Designing a minibinder against a winged helix-turn-helix regulator

The starting design is a 64-residue minibinder with two helices, both lying against its target, a winged helix-turn-helix transcriptional regulator from Betaproteobacteria.

Target sequence: MSAREAALDAAIELMYFAYRGFVGEADRLLAERALARTHHRVLFFVARLKRPTVGELRRTLAVSKQSLAGPLRDLKRQDLIAWLADPDDARVRRLALTAAGRALERRLSTLQRRMFSAVFGRTGPRDEAAWRAVMHCLAREELERSGRELAAEPGARSARRSRDRRRSAAIAR

Starting binder: MREELREAYRYEVRLAIKLAKTIKEISGSDPDLAAFYRLYYRNALETAKYYREAIKEEEEKEEE

A model of the two together, with the target as the first chain:
């Protein structure tokens, strides 16, 4: 294994170590209510997507609608979310946080905001900017793989169109 | 330091422009995914705003 390969393995491990630190306090607060990370992610994105459908929520979380059924039931049971009818199509259901759900989400976000404030305060704005650049690169890789071209290179766009055309032809047979 | 902040600002603005283009391209075919891209677009704009303000603050310190 080259020195570069070893450093990359360390970077992969570092993602897991950092994530463990990132979620720890929130996990403990959630556990007091018999809630888990999935419930936190639902609360977080329902707040930020502003009354999403389940389809919008599942696409944002990159999970199946099936995998959200349990977490949504749990949150509804604890009166942390509510179902609303879409104002333009009564057959469409949207999610909103209740007052209790907003309060819990605010507490969880405050914990994590305080952690980032402390970390960036210690490392400084240069390191923060570098960290954001790396995070955007990683986020773009996932988004491009998830189904749409962001800022495709000509070759990549061409290859993807060719694959889509071949797939469509196979389906038509 | 200030040049690094300017580079970070420009990066966020370019990213927001790319995201806006993608949102327009997919809103008809995949509106559920477009919702996520709109959230990311907002993230980039808020971050750009932060850097713009940080740059102005640094400029004011140097003029004093």
């Amino acid at each position: 294994m080259s020195a570069r390969e070893a450093a990359l393995d360390a970077a992969i491990e570092l993602m897991y170590f950092a994530y463990r630190g990132f979620v720890g306090e929130a996990d403990r607060l959630l556990a007091e209510r018999a809630l888990a990370r999935t419930h936190h992610r639902v609360l977080f994105f329902v707040a930020r997507l502003k009354r999403p459908t389940v389809g919008e929520l599942r696409r944002t979380l990159a999970v199946s609608k099936q995998s959200l059924a349990g977490p949504l039931r749990d949150l509804k049971r604890q009166d942390l979310i509510a179902w609303l009818a879409d104002p333009d199509d009564a057959r469409v259901r949207r999610l909103a946080l209740t007052a209790a759900g907003r309060a819990l989400e605010r507490r969880l976000s405050t914990l994590q905001r305080r952690m980032f404030s402390a970390v960036f305060g210690r490392t400084g704005p240069r390191d923060e900017a570098a960290w954001r650049a790396v995070m955007h690169c990683l986020a773009r890789e996932e988004l491009e793989r998830s189904g749409r071209e962001l800022a495709a290179e000509p070759g990549a766009r061409s290859a993807r169109r060719s694959r889509d055309r071949r797939r469509s032809a196979a389906i038509a047979r | 330091m200030r040049e690094e902040l300017r580079e970070a600002y420009r990066y966020e603005v370019r990213l927001a422009i790319k995201l806006a283009k993608t949102i327009k391209e997919i809103s008809g075919s995949d509106p559920d995914l477009a919702a996520f891209y709109r959230l990311y677009y907002r993230n980039a704009l808020e971050t750009a705003k932060y850097y713009r303000e940080a740059i102005k603050e640094e400029e004011e310190k140097e003029e004093e």

The binder's first helix runs past target Pro125, Arg126, His136 and Arg140. Its second covers target Phe45, Arg48, Leu49, Arg59 and Thr60 and also reaches Arg132, His136 and Leu143. All structures here, and all gains, losses and neutral effects, are computed rather than measured. Each variant mutates the baseline, the best binder so far, and is compared with it.

Problem: Binder Glu4 forms a salt bridge with target Arg126, Glu12 hydrogen-bonds to target His136, and Thr22 has no lasting partner. What does Glu4His + Glu12Trp + Thr22Val do?

Solution: Predicted binding is reduced, so the baseline stays. His4 only grazes Arg126, Trp12 lies against target Arg132 and His136 without the hydrogen bond, and the binder shifts. Losing two polar interactions may be the cost.

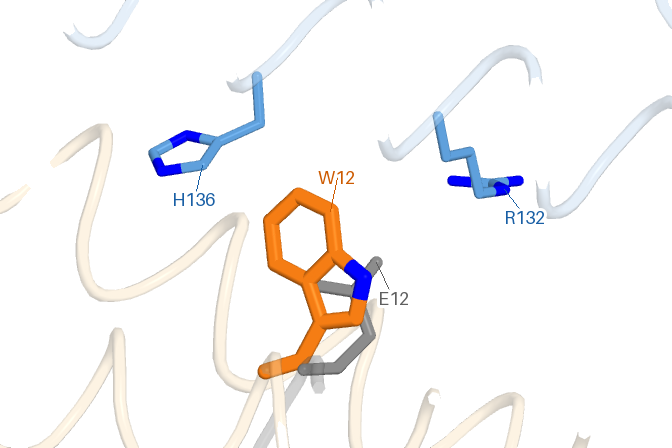
Glu12Trp near target Arg132 and His136, with the old side chain gray, the new one orange and target residues blue. These views use one predicted model apiece and draw its polar contacts as dashes; the discussion ignores those that don't recur across predictions.

Problem: Binder Leu15 rests against target His136 and Arg140. How does Leu15Val fare?

Solution: It is computed to be favorable and becomes the baseline. Val15 keeps only the His136 contact, and binder Phe36 leaves target Leu143. Fewer contacts do not explain a gain, though a smaller side chain may fit more easily.

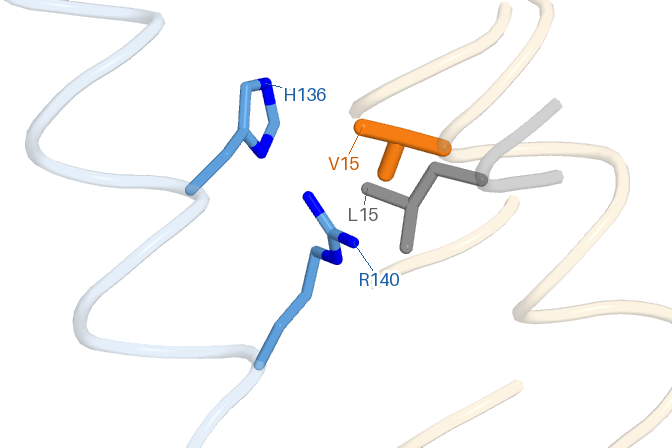
Leu15Val with target His136 and Arg140.

Problem: Binder Glu4 pairs with target Arg126, Gly28 has no regular contact, and Leu33 leans on target Arg59. What follows from Glu4Asp + Gly28Asp + Leu33Met?

Solution: Predicted binding is essentially unchanged, and the baseline stands. Asp4 keeps the salt bridge and Met33 the Arg59 contact, probably because both preserve the original chemistry.

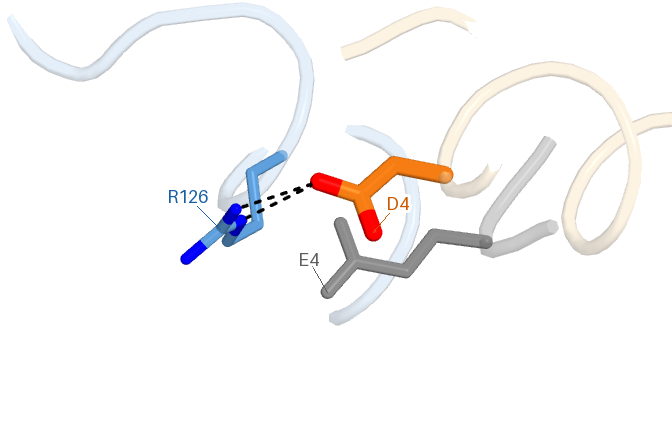
Glu4Asp beside target Arg126.

Problem: Binder Leu5 has no stable partner, Phe36 meets target Thr60, and Asn43 brushes target His136. What about Leu5Tyr + Phe36Val + Asn43Ser?

Solution: Predicted binding is improved, and all three are carried forward. Tyr5 reaches target Pro125, Val36 touches target Arg59 and Thr60, and Ser43 hydrogen-bonds to target Arg48. Binder Glu46 also pairs with Arg48, while binder Tyr40 meets target Arg140 and binder Tyr51 hydrogen-bonds to target Arg132. The added polar contacts may help, but no single mutation can be credited.

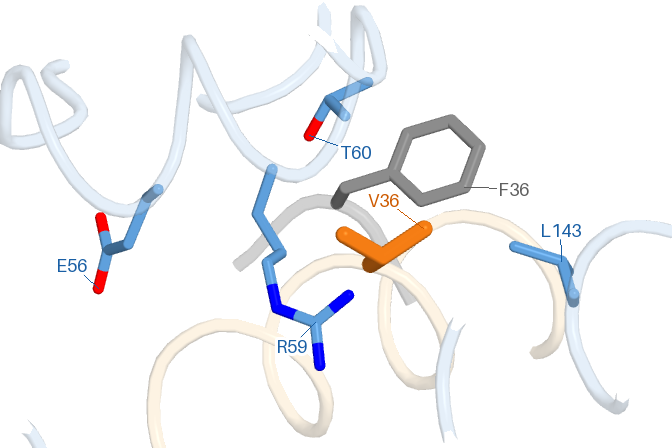
Phe36Val among target Glu56, Arg59, Thr60 and Leu143.

Problem: Binder Glu12 bonds to target His136, Tyr37 contacts target Leu143, and Tyr50 skims target Glu128. How does Glu12Asp + Tyr37Phe + Tyr50Arg compare?

Solution: It is predicted to be severely damaging and is dropped. The model cannot place the binder reliably, so there are no new contacts to read. Aspartate may be too short to reach His136, but the other mutations could contribute.

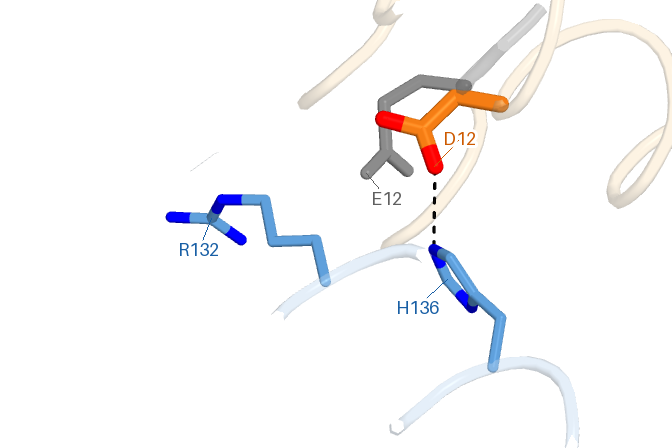
Glu12Asp with target Arg132 and His136.

Problem: In this baseline, binder Glu4 lies against target Arg126. What does Glu4Asp do alone?

Solution: It is predicted to be tolerated, without displacing the baseline. Asp4 keeps the contact, suggesting that either acid suits this arginine.

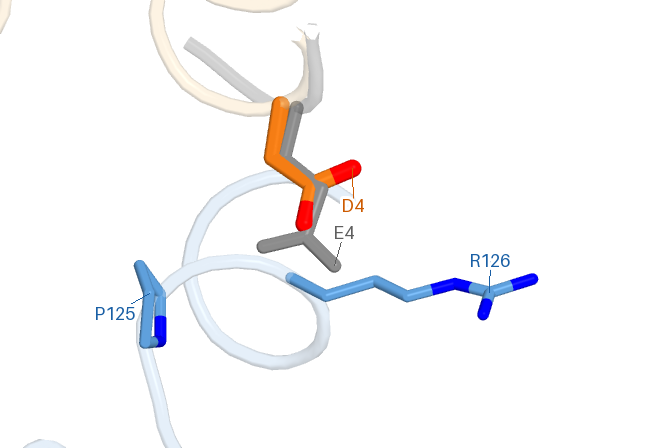
Glu4Asp near target Pro125 and Arg126.

Problem: Binder Met1 touches target Pro125, Val15 target His136, and Val36 target Arg59 and Thr60. What comes of Met1Ile + Val15Glu + Val36Gln?

Solution: Predicted binding is sharply reduced, and none is kept. Ile1 stays on Pro125, Glu15 adds a salt bridge to target Arg140, and Gln36 trades Arg59 for target Leu143. Binder Tyr40, however, loses His136 and Arg140. Longer polar side chains at 15 and 36 may unsettle this central tyrosine.

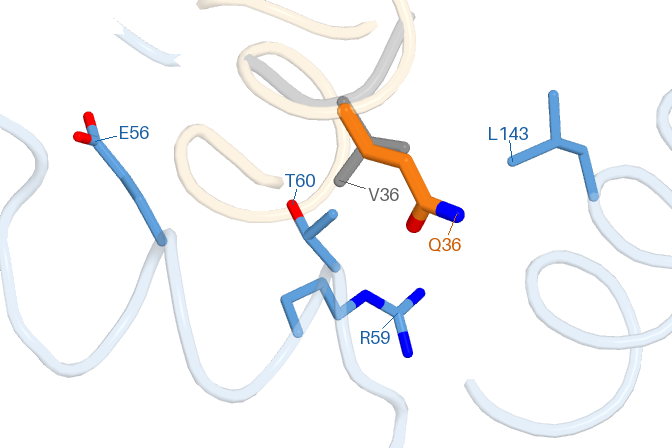
Val36Gln among target Glu56, Arg59, Thr60 and Leu143.

Problem: Binder Glu4 contacts target Arg126, Lys18 sits against the like-charged target Arg140, and Ala35 meets target Glu56. What is the effect of Glu4Asp + Lys18Glu + Ala35Tyr?

Solution: The set is computed to be strongly unfavorable and is discarded. Both new acids form salt bridges, and Tyr35 adds target Leu49, but binder Asp32 loses target Gly55 and binder Leu33 loses target Arg59. The bulky tyrosine may pry this end away, although it is not tested alone.

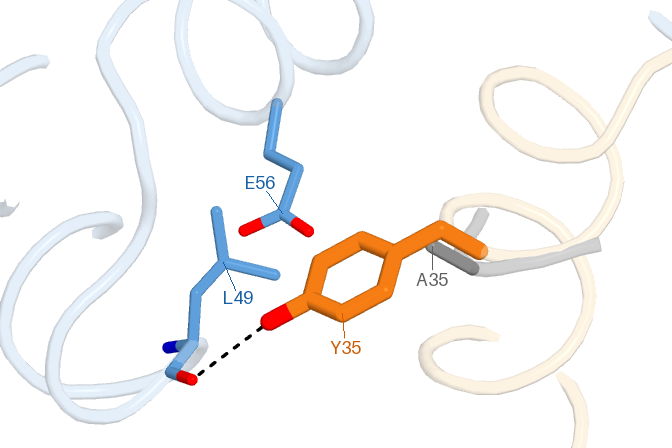
Ala35Tyr against target Leu49 and Glu56.

Problem: Binder Thr47 rests on target Arg132. What happens with Thr47Gln?

Solution: Predicted binding is greatly reduced, so threonine stays. Gln47 hydrogen-bonds to Arg132, but binder Tyr51 loses both its bond and its packing there. The longer side chain seems to compete with a more useful partner.

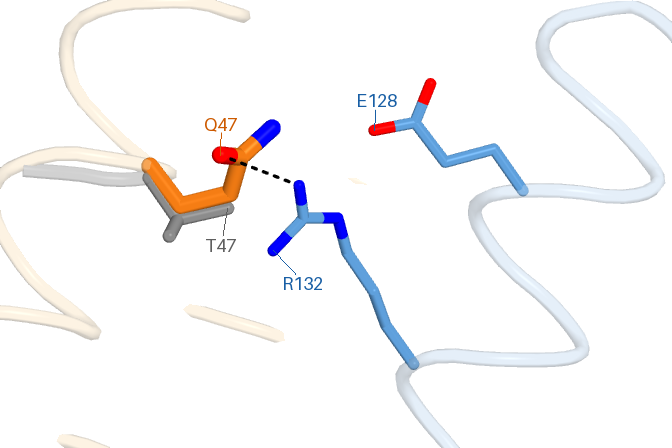
Thr47Gln with target Glu128 and Arg132.

Problem: Binder Gly28 makes no persistent contact with the target. What does Gly28Asp do by itself?

Solution: Predicted binding is about the same, and glycine remains. Asp28 finds no lasting partner either, which probably explains the indifference.

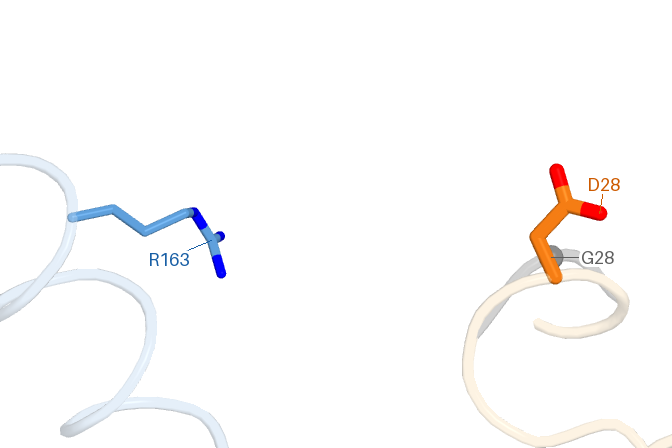
Gly28Asp with target Arg163.

Problem: Binder Leu39 nestles among target Phe45, Arg48 and Leu49. How does Leu39Tyr fare?

Solution: It is predicted to be highly damaging and is not kept. Tyr39 has the same neighbors, but the binder moves, and its Ser43 and Glu46 lose their bonds to Arg48. This largely hydrophobic patch appears too tight for the ring.

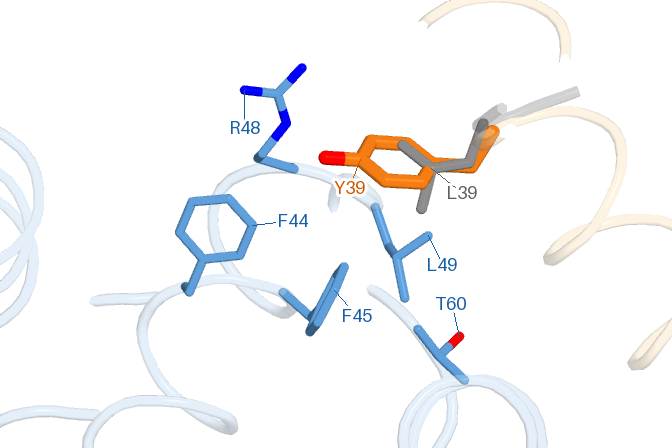
Leu39Tyr among target Phe44, Phe45, Arg48, Leu49 and Thr60.

Problem: Binder Leu33, early in the second helix, leans on target Arg59. What about Leu33Pro?

Solution: The mutation is computed to be very unfavorable, and the baseline holds. Pro33 touches target Leu150 instead, and despite new contacts nearby, binder Asp30, Asp32 and Val36 all lose Arg59. Proline, rigid and lacking a backbone NH, may reshape the start of the helix.

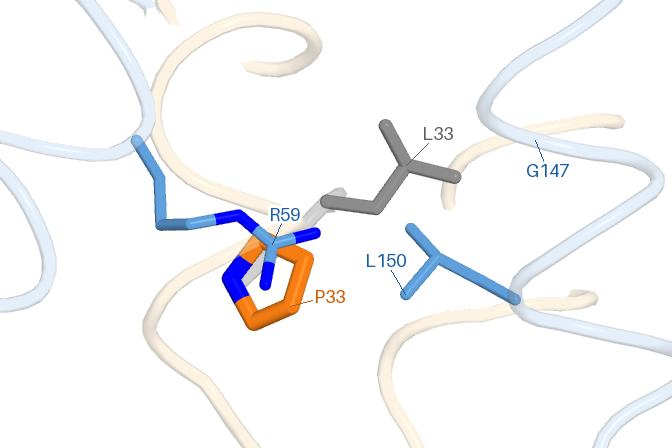
Leu33Pro near target Arg59, Gly147 and Leu150.

Problem: Binder Arg6 has no regular partner, Tyr11 covers target Ala133 and His136, and Leu33 meets target Arg59. What results from Arg6Lys + Tyr11Arg + Leu33Met?

Solution: The trio is predicted to be tolerated, leaving the baseline in place. Arg11 keeps only Ala133, while Met33 adds target Leu143. These changes may be minor or may cancel.

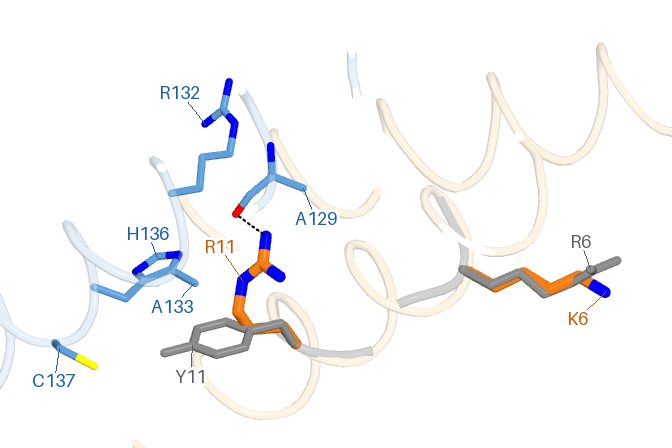
Tyr11Arg and Arg6Lys with target Ala129, Arg132, Ala133, His136 and Cys137.

Problem: Binder Val13 has no lasting target contact, Lys18 adjoins target Arg140, and Leu33 touches target Arg59. How does Val13Leu + Lys18Glu + Leu33Met compare?

Solution: It is predicted to be advantageous and becomes the baseline. Glu18 turns a repulsion into a salt bridge, Met33 spans target Arg59, Leu143 and Gly147, and binder Val36 gains Leu143. Leu13 remains off the interface. Charge matching and fuller packing are plausible causes, but Lys18Glu and Leu33Met each appeared earlier in sets that brought no gain, so the credit stays with the combination.

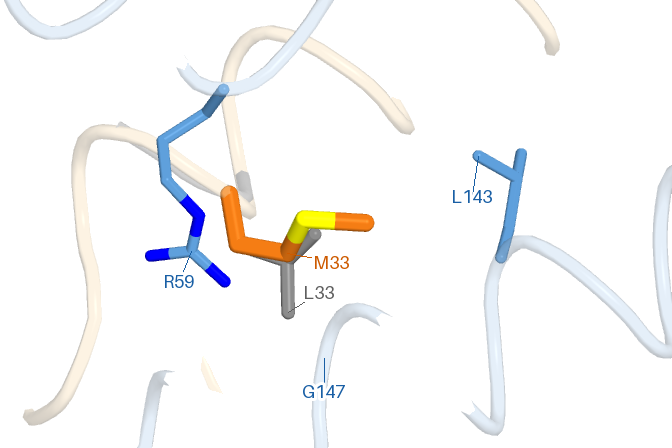
Leu33Met with target Arg59, Leu143 and Gly147.

Problem: Binder Tyr11 still lies over target Ala133 and His136. What does Tyr11Arg do alone?

Solution: Predicted binding is effectively unchanged, and tyrosine stays. Arg11 touches only Ala133, so the ring's contact with His136 seems dispensable.

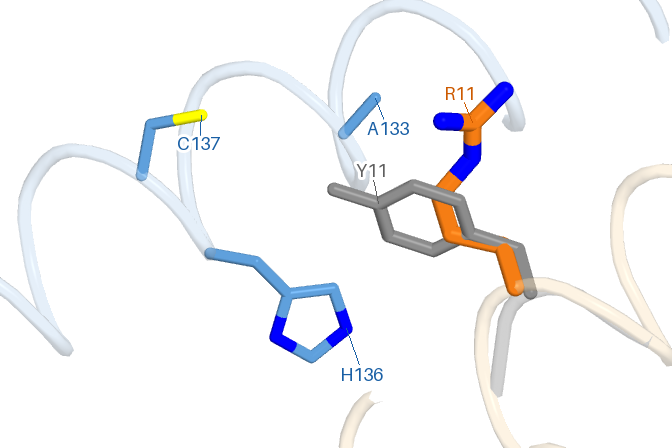
Tyr11Arg near target Ala133, His136 and Cys137.

Problem: Binder Ser29 grazes target Arg157, Tyr40 bonds to target His136 amid Ala139, Arg140 and Leu143, and Glu46 pairs with target Arg48. What follows from Ser29Thr + Tyr40Trp + Glu46Ser?

Solution: This variant is computed to be unfavorable and is set aside. Trp40 keeps the tyrosine's contacts, but Thr29 and Ser46 have no stable partners. The missing salt bridge is a likely cost, though the larger ring may also matter.

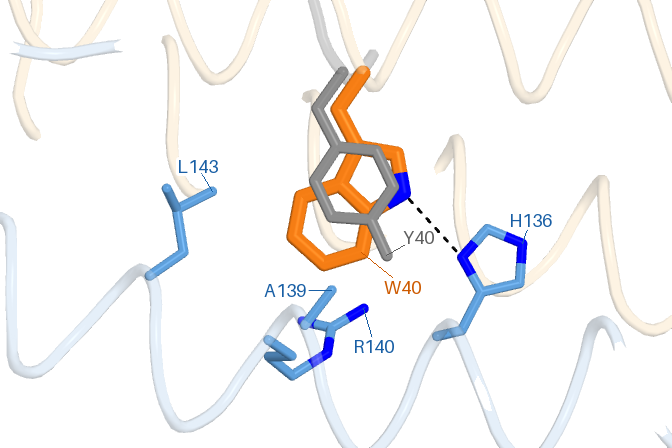
Tyr40Trp among target His136, Ala139, Arg140 and Leu143.

Problem: Binder Gly28 has no steady partner, Ser43 hydrogen-bonds to target Arg48, and Tyr50 brushes target Glu128. What comes of Gly28Leu + Ser43Thr + Tyr50Ile?

Solution: Predicted binding is reduced, so the baseline is retained. Thr43 preserves the bond, Leu28 and Ile50 make no regular target contact, and binder Tyr51 loses its hydrogen bond to target Arg132. That loss may contribute, but its cause is unclear.

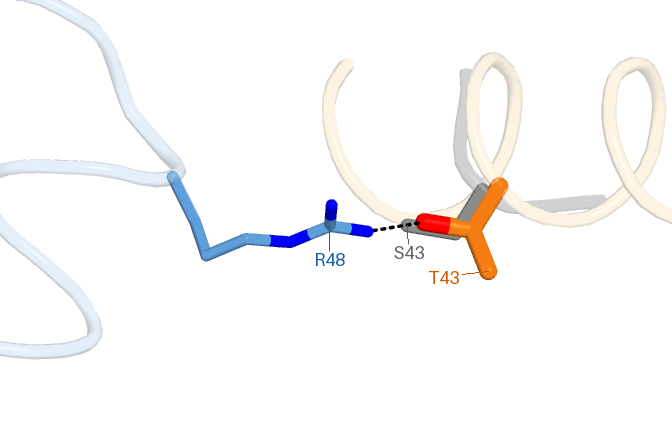
Ser43Thr beside target Arg48.

Problem: Binder Glu12 lies against target His136 and hydrogen-bonds to it. What is the effect of Glu12Ser?

Solution: It is predicted to be very damaging and is rejected. Ser12 no longer holds His136, and binder Val36, Tyr40 and Tyr51 each lose an interaction. Glutamate's reach and charge appear to steady the wider interface, consistent with the losses in the tryptophan and aspartate variants.

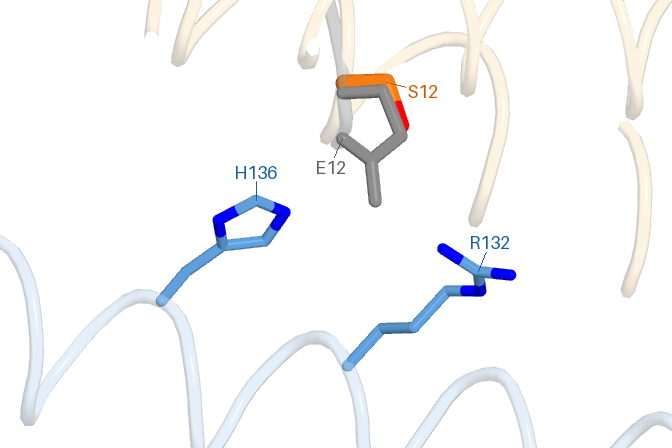
Glu12Ser with target Arg132 and His136.

The best design overall carries Leu5Tyr + Val13Leu + Leu15Val + Lys18Glu + Leu33Met + Phe36Val + Asn43Ser. Its predicted binding is greatly improved over the start, and its interface is modelled with confidence.

Final binder: MREEYREAYRYELRVAIELAKTIKEISGSDPDMAAVYRLYYRSALETAKYYREAIKEEEEKEEE

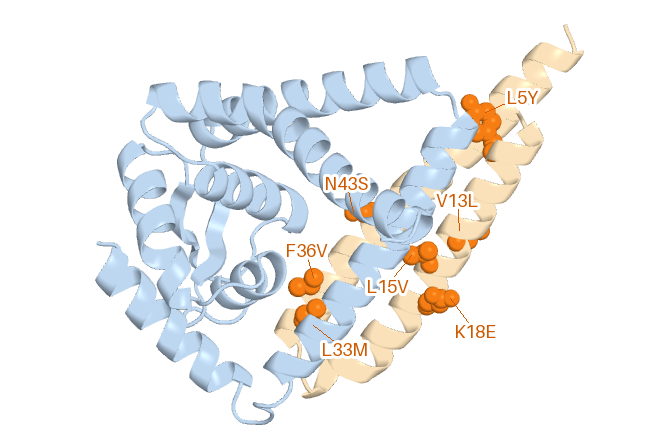
The final complex, with the target pale blue, the binder pale orange and side chains that differ from the start as orange spheres.

Around target His136, the predictions favor glutamate at binder position 12, tyrosine at 40 and a compact valine at 15. They favor leucine at 39 for the patch formed by target Phe45 and Leu49, and a short threonine at 47 that leaves target Arg132 to binder Tyr51. The other target arginines meet acids or hydroxyls from the binder: Asp30 for Arg59, Ser43 and Glu46 for Arg48, Glu18 for Arg140, and either acid at 4 for Arg126. Binder Met33 and Val36 cover target Arg59 and Leu143, though they, like Glu18 and Ser43, gain support only in combinations. Binder position 11 accepts arginine and 28 accepts aspartate.

The predictions argue against shortening binder Glu12 and against proline at 33, tyrosine at 39 or glutamine at 47. Less certainly, they disfavor bulk at 35 and long polar side chains at 15 and 36. A new hydrogen bond or salt bridge appears to be worth little here if it comes at the expense of neighboring contacts.